# Mutating a nanobody against an Afipia ribonucleoside-diphosphate reductase

The target was ribonucleoside-diphosphate reductase from Afipia, possibly a single domain of it.

Target sequence: MTRQRLPNRRFNETFEFQHAGVNFTASYGRDDGGKIKELFLSGGKAGSVIEAMMSDASTSISIALQSGVKPHELAHSMVRNPDGQPASPLGVVLDDMVMG

Starting nanobody, numbered sequentially along the chain: EVQLVESGGGLVEAGGSLRLSCVASGLTVDDYSMAWFRQVPGQEREFVSHINARLGNTYYADSVKGRFTISRDNAKNAMYLQMNELKPDDTAVYYCAAARGILVPRRDPNRYDFWGQGTQVTVSS

The two are predicted to dock like this:
Amino acid sequence: MTRQRLPNRRFNETFEFQHAGVNFTASYGRDDGGKIKELFLSGGKAGSVIEAMMSDASTSISIALQSGVKPHELAHSMVRNPDGQPASPLGVVLDDMVMG
Amino acid sequence: EVQLVESGGGLVEAGGSLRLSCVASGLTVDDYSMAWFRQVPGQEREFVSHINARLGNTYYADSVKGRFTISRDNAKNAMYLQMNELKPDDTAVYYCAAARGILVPRRDPNRYDFWGQGTQVTVSS
Repeated sequence: MTRQRLPNRRFNETFEFQHAGVNFTASYGRDDGGKIKELFLSGGKAGSVIEAMMSDASTSISIALQSGVKPHELAHSMVRNPDGQPASPLGVVLDDMVMG
Repeated sequence: EVQLVESGGGLVEAGGSLRLSCVASGLTVDDYSMAWFRQVPGQEREFVSHINARLGNTYYADSVKGRFTISRDNAKNAMYLQMNELKPDDTAVYYCAAARGILVPRRDPNRYDFWGQGTQVTVSS
């Protein structure tokens, strides 16, 4: 699979949500066909190693999506709590991409 | 098919309270992001409150924050808006709305696929 970068990067929508009592912001980038190919996810705790890891994870997910990996493949690989809900904010966002 | 039915509107004096209900059929309220919008004749629909699908995070317009509370009851397949400390400026037709997805652009009425018929709330001074 060949990575297809988004032409003329655009952020259409920004979403705020809480996970485990922490605030997060997600932004989706879509291609011309409306498929999400880019993700930016940041946490509410600025300057932390966790914020840096989330930025790197978002970049890694974006590269995967641009290389033809489907959102449901990524979502199925995420860690879940015993109740079946996502254990991380990345899982929340990927489940959202699958739901639609 | 999908139906959202609002109830609980009416006439109330300023400072009073009302509780709006939105009962759903054809969808499960926990699986949809849901919202209340309101509209004054001649104006665009105004965002009031939102609750995420499954996560249950709640969001409010600044004008209602601290006075209104959105909630849902999965057993009754219903969403509610508790409105306290009502002001004349709260007079409007209130609509419930539903959208697929957990993360929905909550203030954009065009993102919501299903709407109720609306219920009139009138707050007198």

All structures and effects here were computed, not measured, with each outcome drawn from comparing the scores of predicted interfaces.

## Round 1: Tyr59 to Phe, Leu103 to Ile

The nanobody's Tyr59, in CDR2, hydrogen-bonded to the backbone of target Glu16. Leu103, in CDR3, lay against target Phe15, Phe17 and Asp96, and its backbone hydrogen-bonded to Asp96.

Together, the mutations greatly reduced predicted binding and left no reliable pose. Either the missing hydroxyl or the altered branching could have been responsible. The starting design remained the current lead.

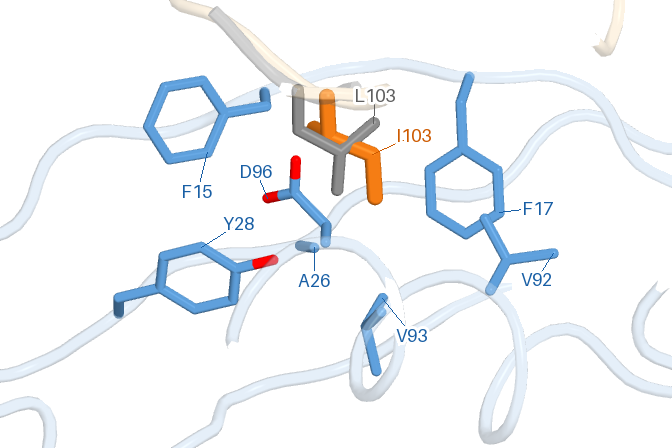
Leu103 to Ile near target Phe15, Phe17 and Asp96, with the old side chain in gray, the new one in orange and target residues in blue. In every panel, a dashed line is a polar contact in that particular model; the text follows the consensus of the predictions, so the two can differ.

## Round 2: Asn57 to Asp

Asn57, in CDR2, rested on target Gln18 and hydrogen-bonded to its backbone.

The predicted effect was positive, and this variant became the current lead. Asp57 only grazed Gln18, and the pose shifted. Binder Tyr59 lost its bond to Glu16, while Arg54 gained a backbone hydrogen bond to target Gln85 and Leu55 settled against Gln85 and Pro86. Asp lacks the amide hydrogens of Asn, so releasing that bond may have allowed a better overall fit.

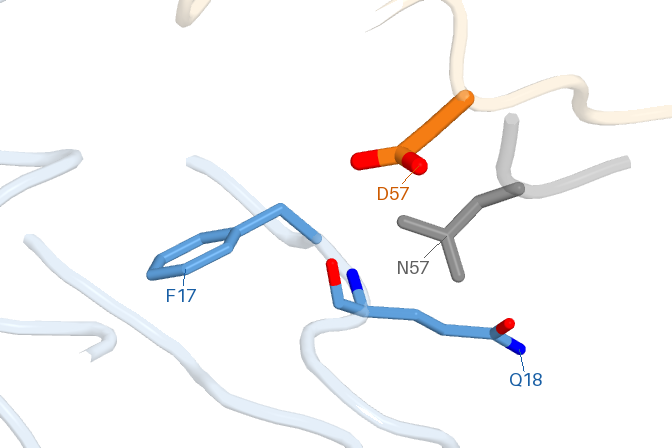
Asn57 to Asp beside target Phe17 and Gln18.

## Round 3: Arg111 to Lys

In the current lead, Arg111 of CDR3 formed a salt bridge with Glu13 in a target loop.

The variant was predicted to bind more weakly. Lys111 kept the salt bridge, so the contacts did not explain the drop. Arginine's longer reach and broader hydrogen-bonding group may have mattered.

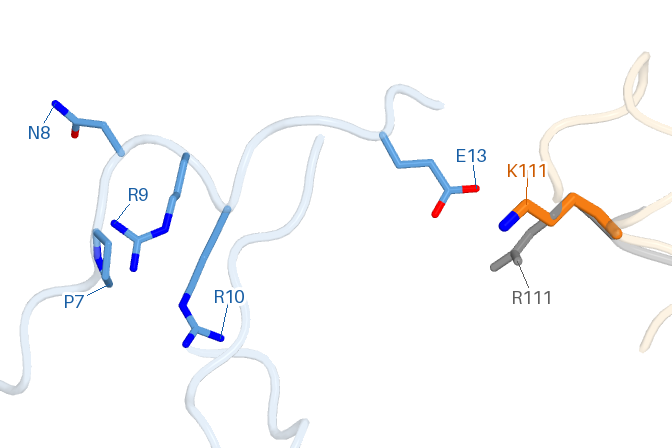
Arg111 to Lys near target Arg9 and Glu13.

## Round 4: Arg111 to Tyr

Here an uncharged aromatic ring replaced the same partner of target Glu13.

By the score, this was far inferior. Tyr111 leaned on target Arg9, the salt bridge was gone, and binder Arg100 lost contact with target Met99. The ring apparently could not replace the charge pair and may have unsettled the loop.

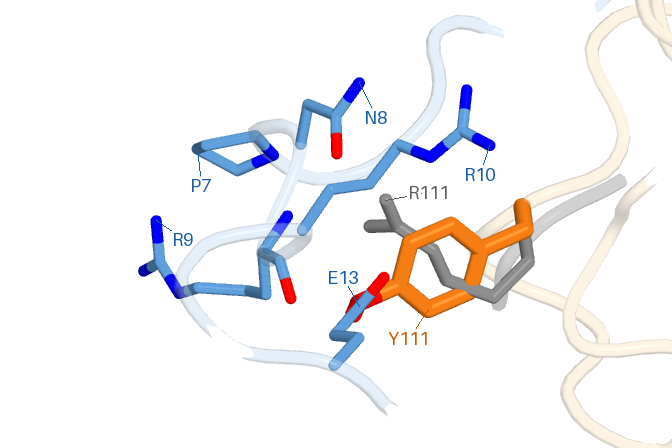
Arg111 to Tyr with target Arg9, Arg10 and Glu13.

## Round 5: Arg100 to Ile

Arg100, in CDR3, lay against Met99 at the end of a target helix.

The predicted effect was strongly negative, and the nanobody could not be placed with confidence. Although Ile is hydrophobic like Met, its short, branched shape may have lacked the reach or flexibility needed here.

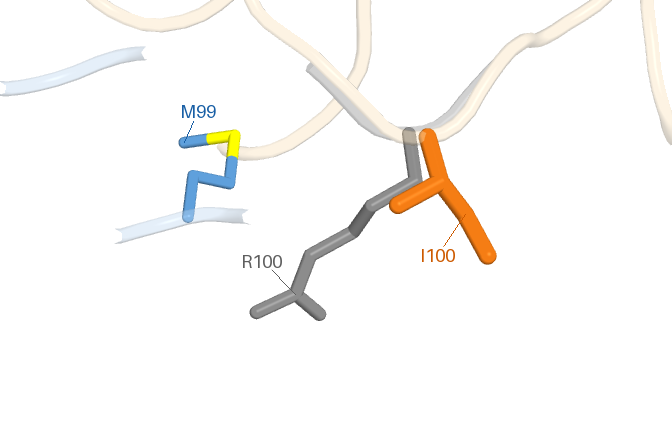
Arg100 to Ile, overlaid on the earlier pose, beside target Met99.

## Round 6: Pro105 to Ala

The ring of Pro105, in CDR3, sat against target Glu13 and Phe15.

Predicted binding fell sharply, with no dependable pose. Proline offers a compact nonpolar surface and restrains the backbone, and Ala plausibly gave up too much of both.

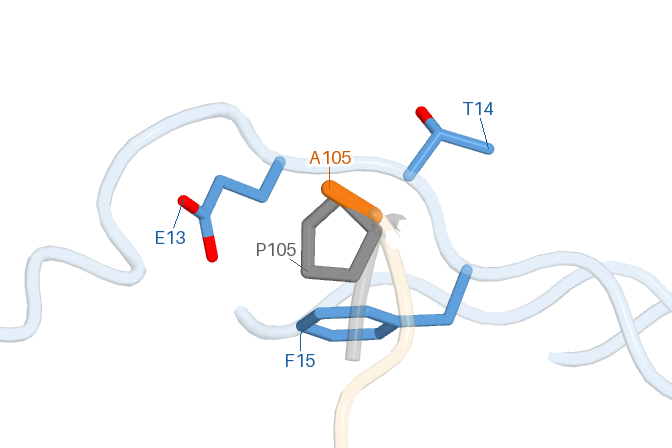
Pro105 to Ala, overlaid on the earlier pose, near target Glu13, Thr14 and Phe15.

## Round 7: Leu103 to Ser

In the current lead, Leu103 nestled between the target's strand residues Phe15 and Phe17 and its helix residues Val92, Val93 and Asp96. Its backbone still bonded to Asp96.

This mutation was expected to hurt badly. No convincing pose emerged, probably because a small polar side chain left that largely hydrophobic patch unfilled.

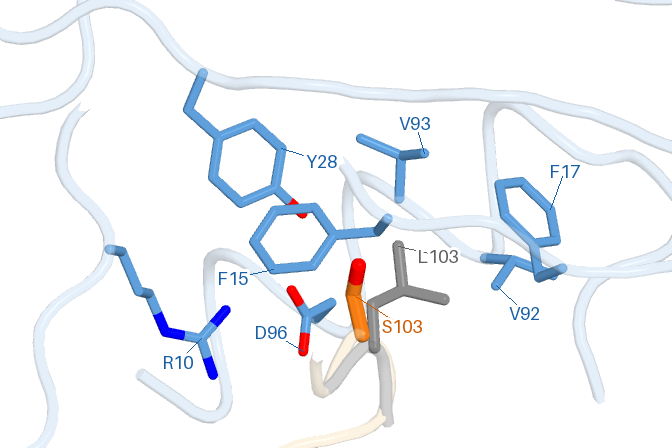
Leu103 to Ser, overlaid on the earlier pose, among target Phe15, Phe17, Val92, Val93 and Asp96.

## Round 8: Arg111 to Ser

This mutation put a short, neutral side chain in place of the arginine paired with target Glu13.

Predicted binding was reduced. Ser111 made no lasting contact, and binder Arg100 again lost touch with target Met99. The missing salt bridge was a likely cost, though the Lys result suggested that charge was not the whole story.

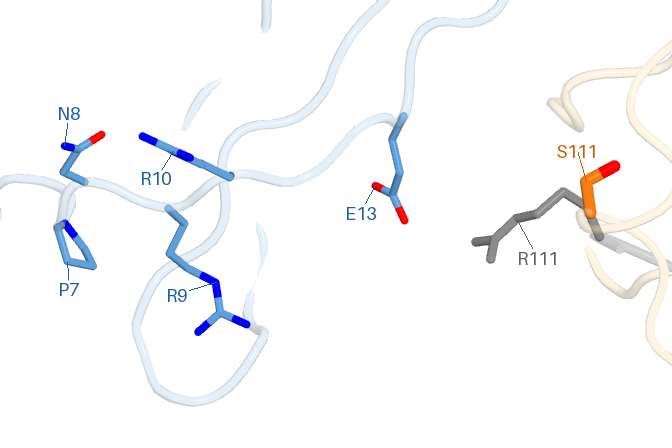
Arg111 to Ser near target Arg10 and Glu13.

## Round 9: Ile102 to Asp, Arg111 to Met

Ile102, in CDR3, lay along the target helix at Asp95, Asp96 and Met99, with a backbone hydrogen bond to Asp96. Arg111 held its salt bridge to Glu13.

The pair was predicted to bind far more weakly and yielded no trustworthy pose. Asp102 would have brought negative charge close to the target's aspartates, and Met111 could not form a salt bridge. Their separate costs were unknown.

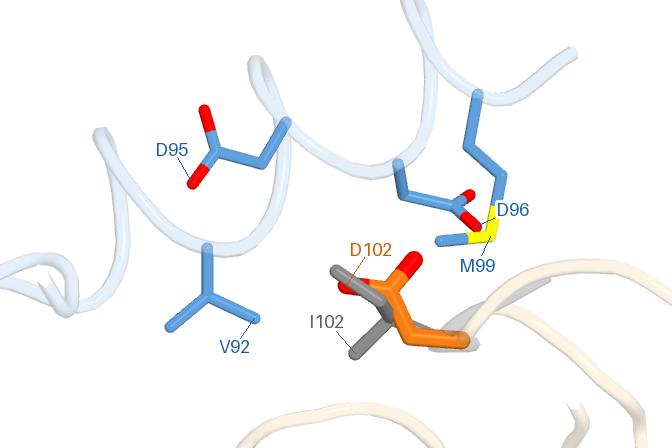
Ile102 to Asp, overlaid on the earlier pose, near target Asp95, Asp96 and Met99.

## Round 10: Tyr59 to Ser

In the shifted pose, Tyr59 covered target Phe17 and Gln18 and hydrogen-bonded to the Gln18 backbone.

The result was much inferior by the score. Ser59 had no consistent contact, binder Leu55 left target Pro86, and binder Arg100 left Met99. Serine kept a hydroxyl but was presumably too short to reach the strand.

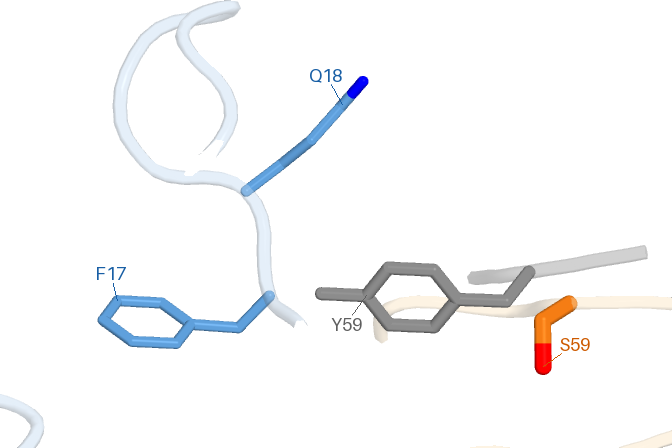
Tyr59 to Ser beside target Phe17 and Gln18.

## Round 11: Gly101 to Leu

Gly101, in CDR3, only brushed target Asp96 and Met99.

The mutation had a large negative predicted effect and left the pose uncertain. There may have been no room for a side chain so near the helix, or the loop may have needed glycine's backbone freedom.

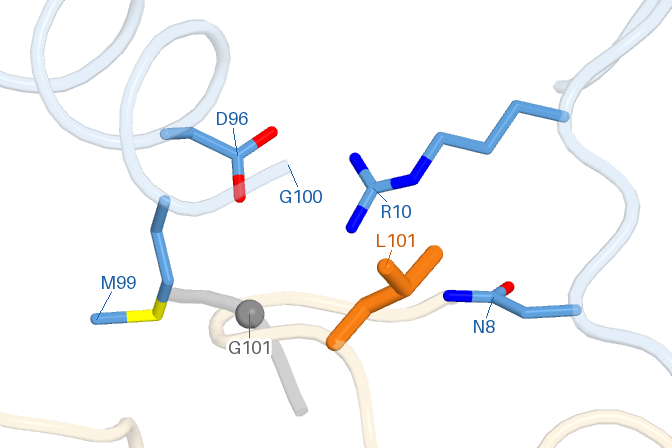
Gly101 to Leu, overlaid on the earlier pose, near target Asp96, Met99 and Gly100.

## Round 12: Asp31 to Arg

Asp31, in CDR1, made glancing contact with target Met99.

Predicted binding was greatly reduced, and no reliable pose was found. So faint a contact did not explain this. One possibility was that reversing the charge disturbed the nanobody's own arginine-rich loops.

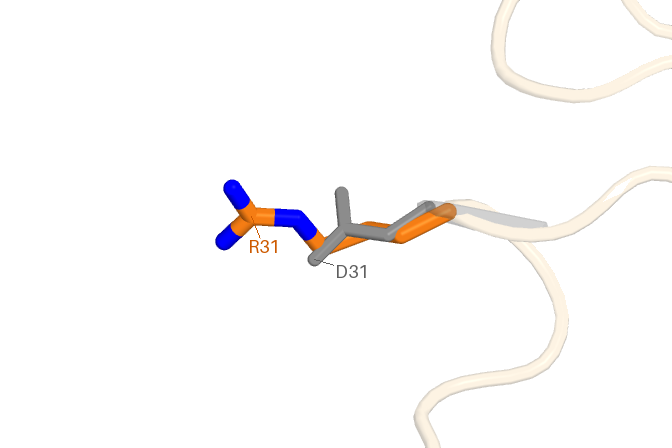
Asp31 to Arg, with no target residue close enough to be drawn.

## Round 13: Pro105 to His, Arg106 to Phe

Pro105 touched target Glu13 and Phe15. Its CDR3 neighbor Arg106 lay against target Glu16, forming a salt bridge with it and a hydrogen bond to its backbone.

The combination was expected to hurt severely, and its placement was unreliable. Losing proline was a plausible cause, given the Ala result, but this round could not separate the mutations.

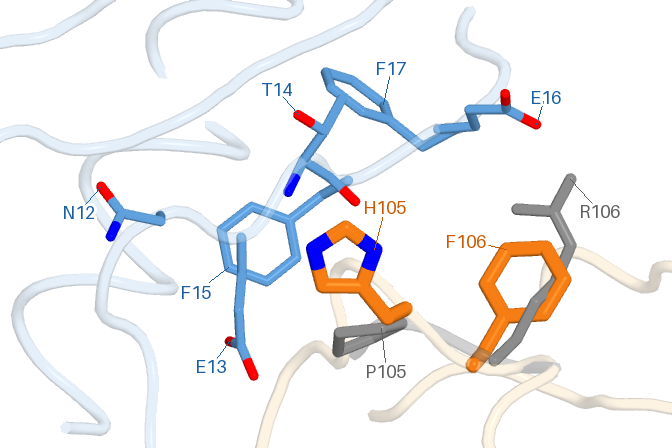
Pro105 to His and Arg106 to Phe, overlaid on the earlier pose, along target Glu13, Phe15 and Glu16.

## Round 14: Leu55 to Pro

Leu55, in CDR2, fitted against the target's loop residues Gln85 and Pro86 and its helix residue Val92.

The variant was predicted to bind much more weakly, without a credible pose. Proline would have shortened the side chain's reach and may also have distorted CDR2.

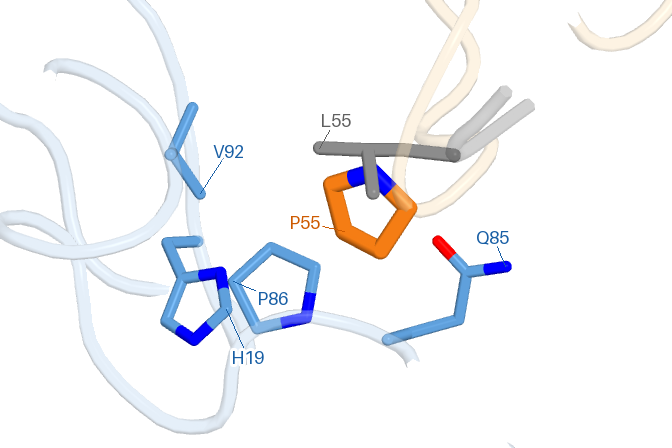
Leu55 to Pro near target Gln85, Pro86 and Val92.

## Round 15: Arg54 to His, Asp113 to Glu

Arg54, in CDR2, touched target Met99 and hydrogen-bonded through its backbone to Gln85. Asp113, in CDR3, had no persistent target contact.

This pair proved far inferior by the score and could not be confidently positioned. The shorter His might have missed Met99, or Glu113 might have altered CDR3, but neither was tried alone.

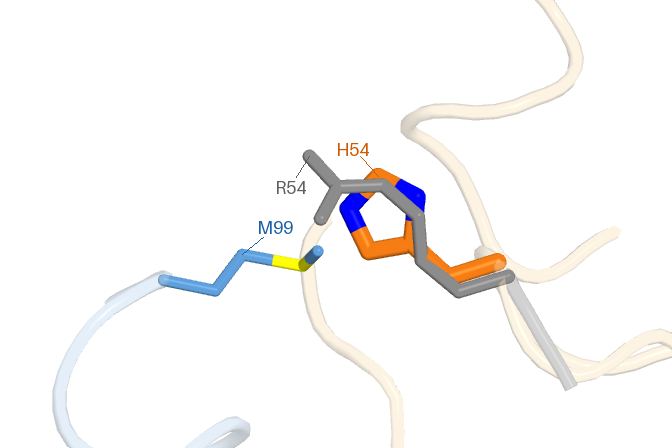
Arg54 to His near target Met99.

## Round 16: Asp31 to Glu, Arg106 to Phe

Asp31 skimmed target Met99, while Arg106 held Glu16 through packing, a salt bridge and a hydrogen bond to its backbone.

Predicted binding improved, and both mutations entered the current lead. Glu31 kept the negative charge and the faint Met99 contact. Phe106 lay against Glu16 without the polar bonds. Neither could be credited alone, but Phe106 was tolerated here, pointing toward His105 as the likelier problem in round 13.

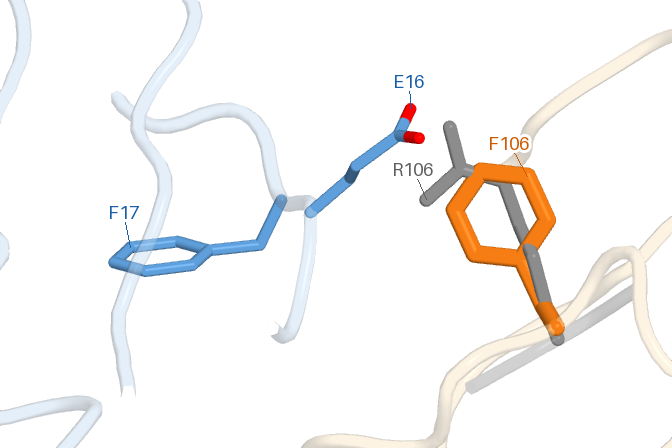
Arg106 to Phe beside target Glu16 and Phe17.

## Round 17: Val29 to Phe

Val29, in CDR1, made no regular contact with the target.

The mutation was expected to help and was carried into the current lead. Phe29 also stayed off the target, but binder Arg100 gained a hydrogen bond to the backbone of target Met99. The benefit was probably indirect, with the larger ring perhaps bracing the nanobody's loops.

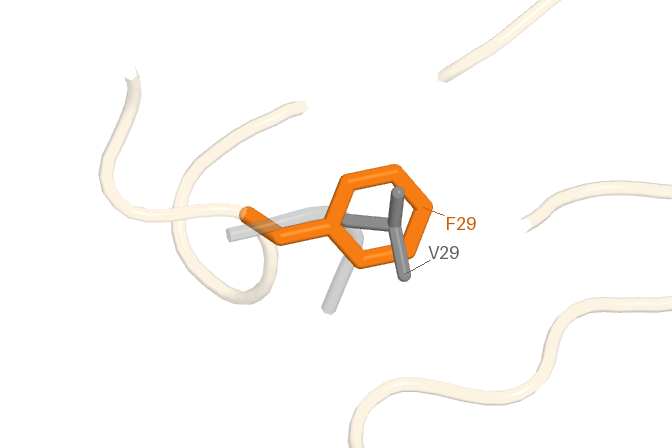
Val29 to Phe, with no target residue near enough to be drawn.

## Round 18: Tyr59 to Phe

Tyr59 still lay across target Phe17 and Gln18, bonded to the Gln18 backbone. This time its hydroxyl was removed with no accompanying mutation.

The predicted effect was negative. Phe59 kept the packing but lost the hydrogen bond. Alongside the larger drop with Ser, this suggested that both ring and hydroxyl contributed.

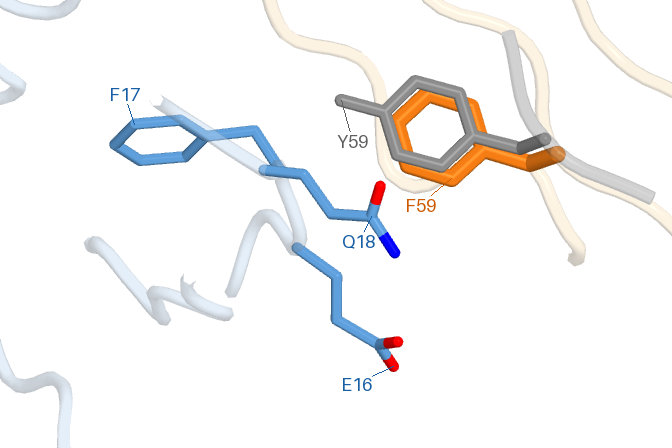
Tyr59 to Phe near target Glu16, Phe17 and Gln18.

## Round 19: Leu55 to Ser

Leu55 remained in contact with target Gln85, Pro86 and Val92.

With serine there, the nanobody was predicted to bind more weakly. Ser55 only grazed Gln85, leaving Pro86 and Val92 behind. Like the Pro variant, this suggested a need for leucine's nonpolar reach.

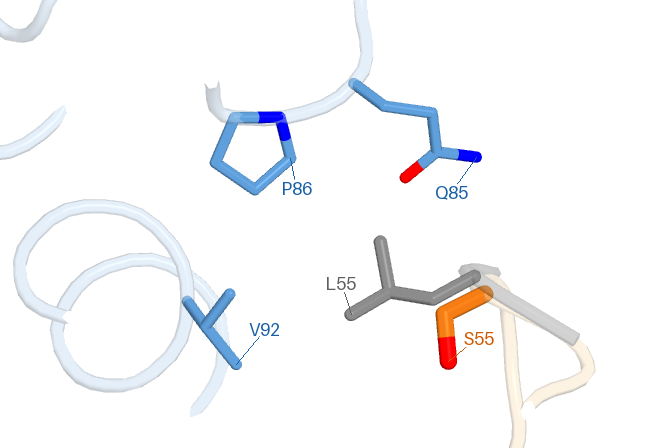
Leu55 to Ser beside target Gln85, Pro86 and Val92.

## What the predictions favored

The best design came from round 17 and carried Val29 to Phe, Asp31 to Glu, Asn57 to Asp and Arg106 to Phe. It was far superior to the start by the score, although its predicted interface was only moderately confident.

Final nanobody: EVQLVESGGGLVEAGGSLRLSCVASGLTFDEYSMAWFRQVPGQEREFVSHINARLGDTYYADSVKGRFTISRDNAKNAMYLQMNELKPDDTAVYYCAAARGILVPFRDPNRYDFWGQGTQVTVSS

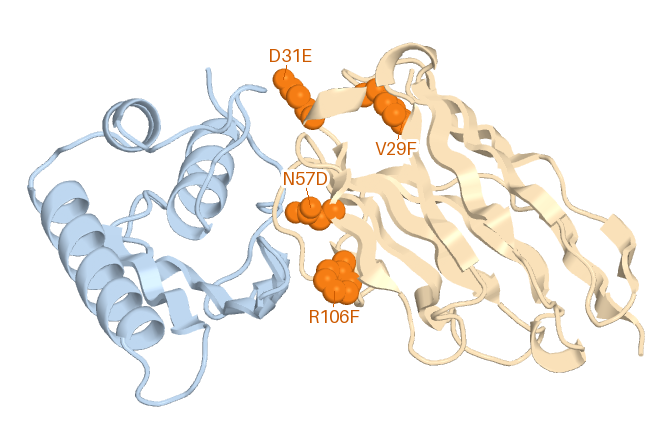
The whole final complex, with the target in pale blue, the binder in pale orange and side chains that differ from the start as orange spheres.

CDR3 carried much of the modelled interface. The predictions favored hydrophobic Leu103 against target Phe15, Phe17 and Val93, and Ile102 along the helix, both with backbone bonds to Asp96. Around them, they favored a long Arg100 at Met99, a minimal Gly101 and a rigid Pro105 at Phe15.

In CDR2, the preference was for nonpolar Leu55 at target Pro86 and Val92, and for Tyr59, with both ring and hydroxyl, at Phe17 and Gln18. Arg54 touched Gln85 and Met99, and Asp outperformed Asn at 57.

At the edge, arginine at 111 suited target Glu13 better than any replacement tried. The final model also paired binder Arg107 with target Glu16, beside Phe106, and binder Asp113 with target Arg5, though neither pairing was tested alone. In CDR1, the predictions favored Phe at 29 and an acidic residue at 31.

They argued against small polar residues at 55, 59 and 103, proline at 55, bulk at 101, arginine at 31 and replacing Arg100, Pro105 or Arg111. Negative charge at 102 also looked risky, though it was tried only in combination.